# Shaping a nanobody against RsfS

Our target is the ribosomal silencing factor RsfS from Calditerrivibrio nitroreducens.

Target sequence: MIEEVLRKIKEKLLEKMAENVVIYKIKEVSSIADYLIICTGNSDTHIKSLADYAEEVCKEQNLTKLKDEGYGISRWVCIDFGSILIHIMGKQEREYYKLESIWGACDKVEV

Starting nanobody, numbered sequentially along the chain: QVQLQESGGGLVQAGGSLRLSCAASGNTLYADDVGWYRQAPGKEREFVAAITSAGITKYADSVKGRFTISRDNAKNTVYLQMNSLKPEDTAVYYCASGLWRYWGQGTQVTVSS

Every structure and outcome here is a computed prediction, untested by experiment.

## Trial 1

We begin with four binder substitutions: Asp33 to Ile, Thr52 to Tyr, Gly98 to His and Leu99 to Gly. Swapped into the parent sequence, our best design so far, they impair predicted binding.

Binder Leu99 normally nestles against target Ile26, Ile32, Leu85 and Trp103. Glycine cannot cover that hydrophobic patch, but with four changes and no reliable structure, this is only a suspect.

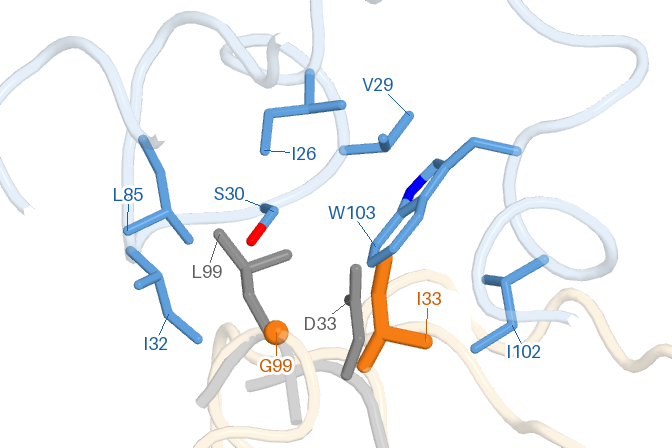
Leu99 to Gly and Asp33 to Ile on the earlier pose, with old side chains gray, new ones orange, and target residues, including Ile32 and Trp103, blue. Only one of the repeated predictions is pictured each time, with dashes for its possible hydrogen bonds; the text goes by what most predictions agree on, which may be fewer bonds.

## Trial 2

Under Lys58 to Tyr, in CDR2, predicted affinity goes down. The lysine hydrogen-bonds to the backbone of target Ser101. A stiff ring may be unable to do likewise, though the variant's placement is uncertain.

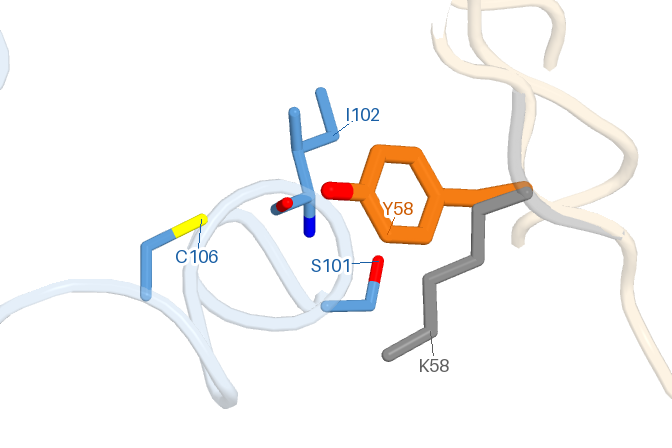
Lys58 to Tyr on the earlier pose, with target Ser101 and Ile102.

## Trial 3

With Asp32 to Tyr, in CDR1, the modelled grip neither tightens nor loosens. The aspartate rests against target Ile32, and we cannot tell where the tyrosine settles. We keep the starting sequence.

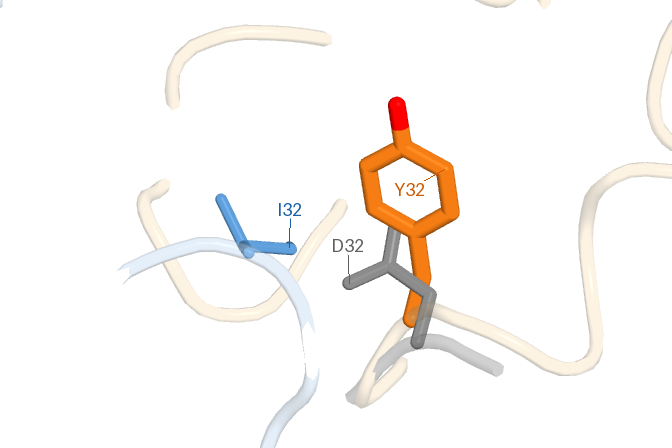
Asp32 to Tyr on the earlier pose, with target Ile32.

## Trial 4

Ala31 to Lys, Leu99 to Phe, Trp100 to Glu and Arg101 to Tyr leave us a weaker predicted binder.

In the parent sequence, Trp100 lies against target Leu99, Ile102 and Trp103, while binder Arg101 forms a salt bridge with target Asp80. Putting charge into that greasy patch and removing the ion pair could both hurt, but no dependable structure confirms it.

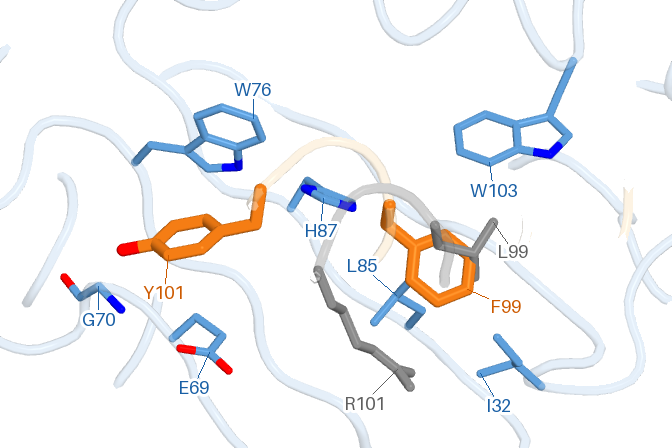
Leu99 to Phe and Arg101 to Tyr, with target Ile32, Trp76 and His87.

## Trial 5

Swapped into the parent sequence, Ala54 to Lys greatly boosts predicted binding, and we carry it forward.

This CDR2 alanine only grazes target Val29. Lysine stretches along target Val29, Ser30 and Ser31, hydrogen-bonds to the backbone of Lys27, and makes a backbone-to-backbone bond with Val29. Its long stem and polar tip seem well suited to this loop.

Elsewhere, binder Tyr37 gains bonds to the backbone of target Lys98 and Leu99, while some contacts lapse, including binder Leu99's bond to target His87.

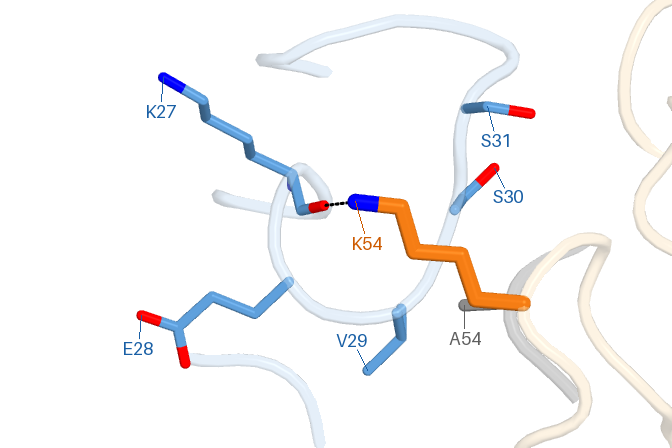
Ala54 to Lys, with the old binder laid onto the new pose beside target Lys27 through Ser31.

## Trial 6

Under Gly98 to Asn, in CDR3, predicted affinity goes down sharply. In our new parent sequence, the glycine backbone hydrogen-bonds to target His87. Asparagine makes no lasting contact, and neighbouring binder Trp100 changes partners. Perhaps the loop needs glycine's small size or flexibility.

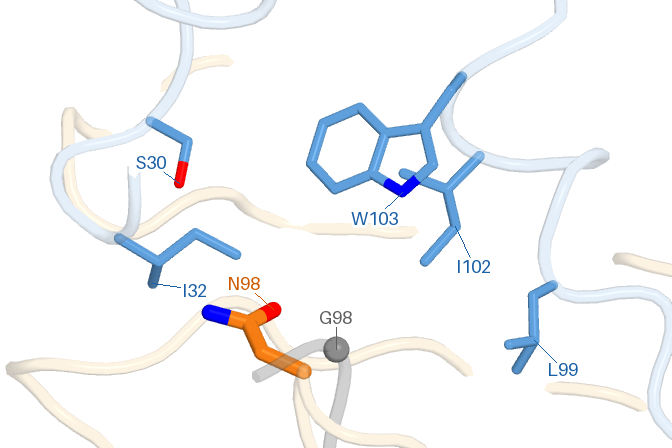
Gly98 to Asn, with target Ile32, Leu99 and Trp103.

## Trial 7

Now take Asp32 to Val, Val34 to Ala, Lys54 to Thr and Arg101 to Leu. The modelled grip is about unchanged, so the parent sequence stays.

The binder shifts. Its Thr54 still touches target Val29 but lacks lysine's hydrogen bonds. Meanwhile, binder Val32 meets target Ile32, and binder Leu101 trades target Trp76 for Lys67, Cys78 and Asp80. Gains and losses may cancel.

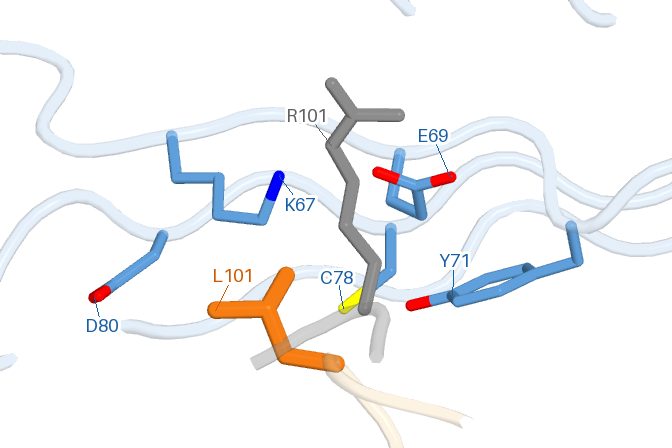
Arg101 to Leu, with the old binder laid onto the new pose near target Lys67, Cys78 and Asp80.

## Trial 8

Thr52 to Lys, Lys54 to Leu, Trp100 to Gln and Arg101 to Leu leave a much weaker predicted binder.

We have no trustworthy pose, but consider what is replaced. Binder Thr52, Lys54 and Arg101 hydrogen-bond to the target backbone at Val29, Lys27 and Trp76, respectively. Disturbing CDR2 and CDR3 together may remove too many anchors.

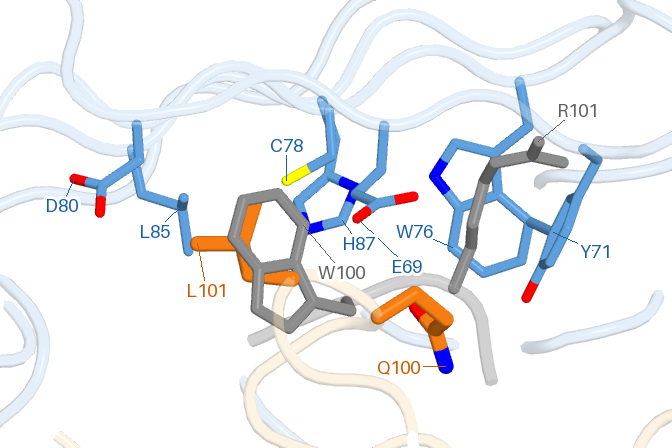
Trp100 to Gln and Arg101 to Leu, with target Glu69, Trp76 and Asp80.

## Trial 9

Swapped in together, Lys54 to Tyr, Gly98 to Trp, Trp100 to Tyr and Arg101 to Trp impair predicted binding.

Every new ring finds partners: binder Trp98, for instance, reaches target Leu99, Ile102 and Trp103. Yet the hydrogen bonds from binder position 54 vanish, as do those Tyr37 gained earlier. The added aromatic packing apparently fails to compensate.

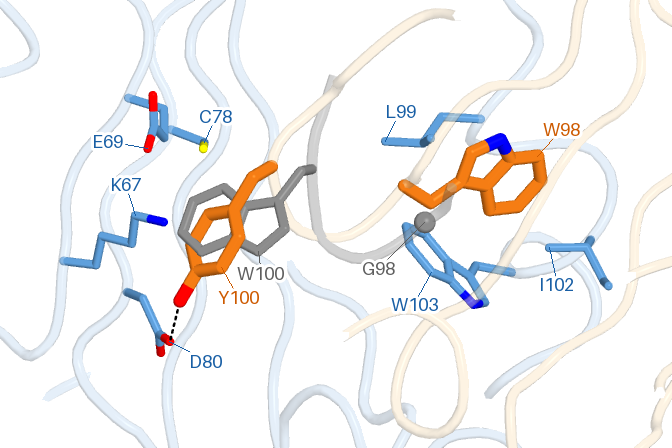
Trp100 to Tyr and Gly98 to Trp, with target Glu69, Asp80 and Trp103.

## Trial 10

Under Asp32 to Glu, Ser53 to Ala, Ser97 to Tyr and Arg101 to Ile, predicted affinity goes down steeply.

Binder Ser53 hydrogen-bonds to target Ser30 and Ser31, and binder Arg101 to the backbone of target Trp76. Their nonpolar replacements have no such side-chain chemistry, a plausible cost, although the complex is too uncertain to inspect.

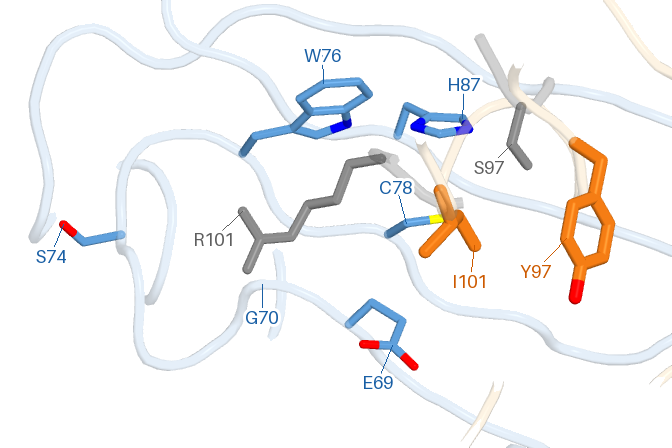
Arg101 to Ile and Ser97 to Tyr, with target Glu69, Trp76 and His87.

## Trial 11

What about Ser97 to Tyr alone? The modelled grip loosens. This CDR3 serine just brushes target Leu99, and tyrosine finds no stable partner. Binder Asp33 and Tyr37 also lose interactions, suggesting that the bulk disturbs the fit indirectly.

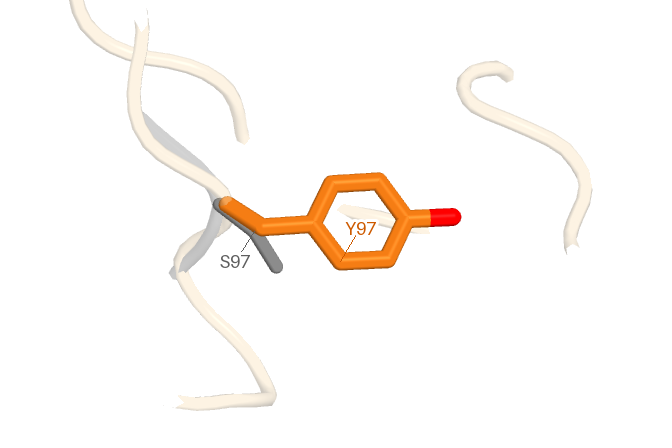
Ser97 to Tyr, with no target residue near enough to draw.

## Trial 12

Ser53 to Ile, Ile56 to Leu, Lys58 to His and Ser97 to Glu leave a far weaker predicted binder. Again we remove the hydroxyl facing target Ser30 and Ser31, and we also reshape a contact with target Val29. Without a reliable structure, we cannot divide the blame.

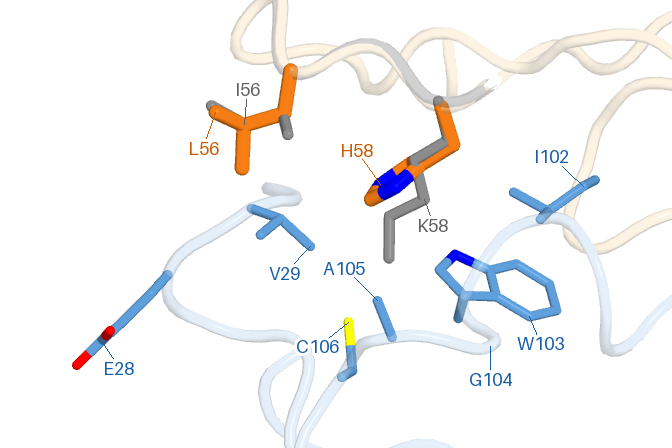
Lys58 to His and Ile56 to Leu on the earlier pose, with target Val29 and Ile102.

## Trial 13

Swapped into the parent sequence, Arg101 to Val does not appreciably alter predicted binding. Valine gives up the bond to target Trp76's backbone but lies against Trp76 and Glu69, so packing may suffice here. We retain arginine.

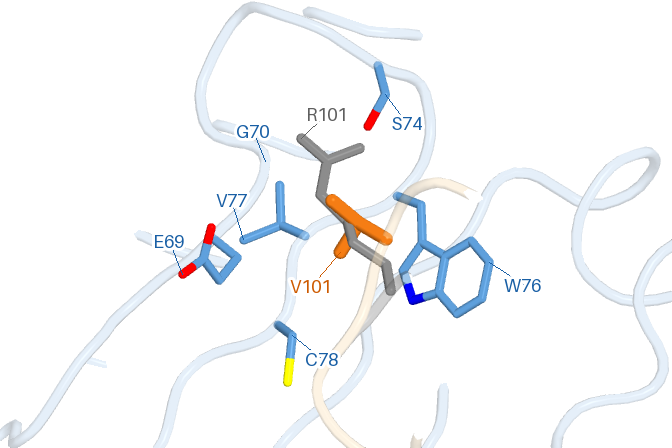
Arg101 to Val, with target Glu69 and Trp76.

## Trial 14

Under Trp100 to His, in CDR3, predicted affinity goes up, giving us a new parent sequence.

Tryptophan spreads across target Lys67, Asp68, Glu69, Cys78 and Asp80, a largely charged surface. Histidine keeps only Lys67 and Glu69 but hydrogen-bonds to the latter, as the backbone of binder Arg101 now does too. A polar match seems worth more here than coverage.

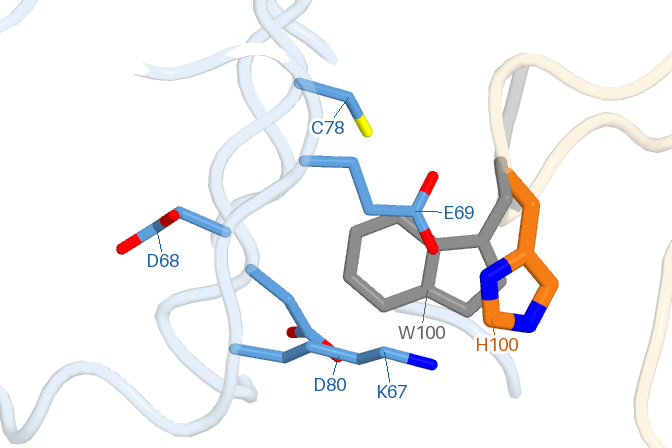
Trp100 to His, with target Lys67, Glu69 and Asp80.

## Trial 15

With Ala31 to Ile, in CDR1, the modelled grip loosens. Alanine skims target Ile32, whereas isoleucine holds no contact. Binder Leu99 also slips off target Ile32, which may explain the loss.

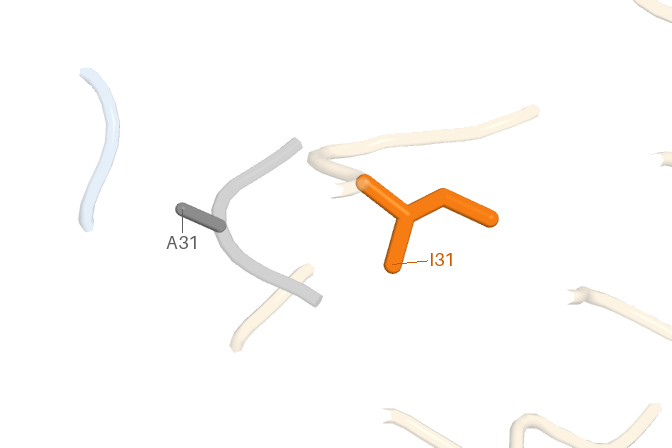
Ala31 to Ile, with the old binder laid onto the new pose and no target residue near enough to draw.

## Trial 16

Ile56 to Val, in CDR2, leaves an equally good predicted binder. Both side chains rest on target Val29, so the extra carbon seems dispensable. The parent sequence stays.

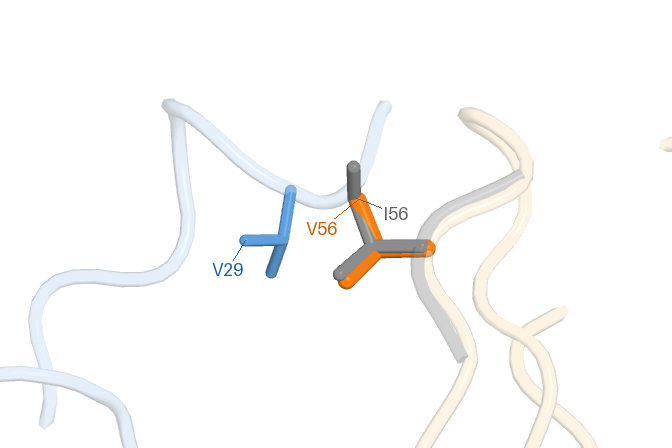
Ile56 to Val, with target Val29.

## Trial 17

Swapped in together, Ala31 to Ile, Val34 to Ile, Thr52 to Leu and Ile56 to Val boost predicted binding, and we keep all four.

Binder Leu52 gives up threonine's hydrogen bond but, like Val56, stays against target Val29. Binder Ile31 and Ile34 remain marginal contacts, while Tyr37 newly reaches target Ile102. Better hydrophobic fit is plausible, but no single substitution earns the credit. Notice that Ala31 to Ile, unfavourable alone, is tolerated in this company.

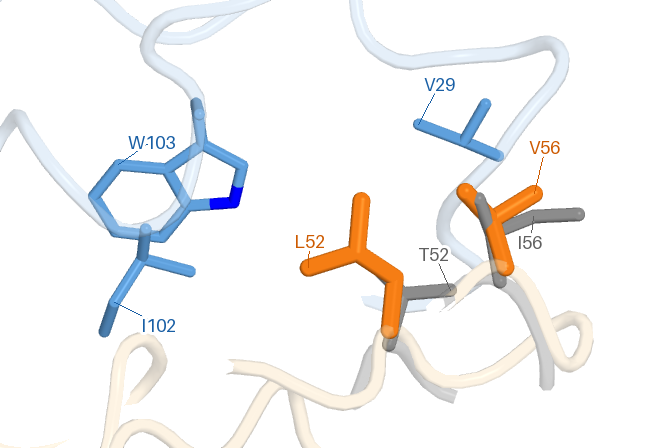
Thr52 to Leu and Ile56 to Val, with target Val29, Ile102 and Trp103.

## What this target wants

Our best design overall comes from trial 17: QVQLQESGGGLVQAGGSLRLSCAASGNTLYIDDIGWYRQAPGKEREFVAAILSKGVTKYADSVKGRFTISRDNAKNTVYLQMNSLKPEDTAVYYCASGLHRYWGQGTQVTVSS

Carrying Ile31, Ile34, Leu52, Lys54, Val56 and His100, it has a confidently modelled interface and is predicted to bind far better than the start.

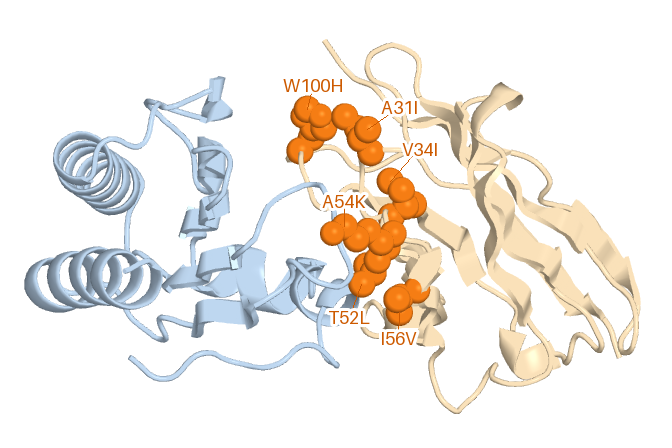
The final complex, with the target pale blue, the binder pale orange and the changed side chains as orange spheres.

So what do the predictions favour? Along the target loop from Lys27 to Ser31, they favour a long hydrogen-bond donor at binder position 54, our clearest single gain. Beside it, a small hydroxyl probably suits 53, and aliphatic side chains fit at 52 and 56.

In CDR3, they favour glycine at 98 by target His87, probably leucine at 99 against target Ile32 and Leu85, and a compact polar ring at 100 facing target Glu69. Binder position 101 accepts arginine or valine. The framework contributes too, with binder Tyr37, Arg45 and Phe47 lining the target from Tyr96 to Ile102.

They argue against tyrosine at binder positions 58 or 97, enlarging Gly98, and trading CDR2's hydrogen bonds for aromatic bulk.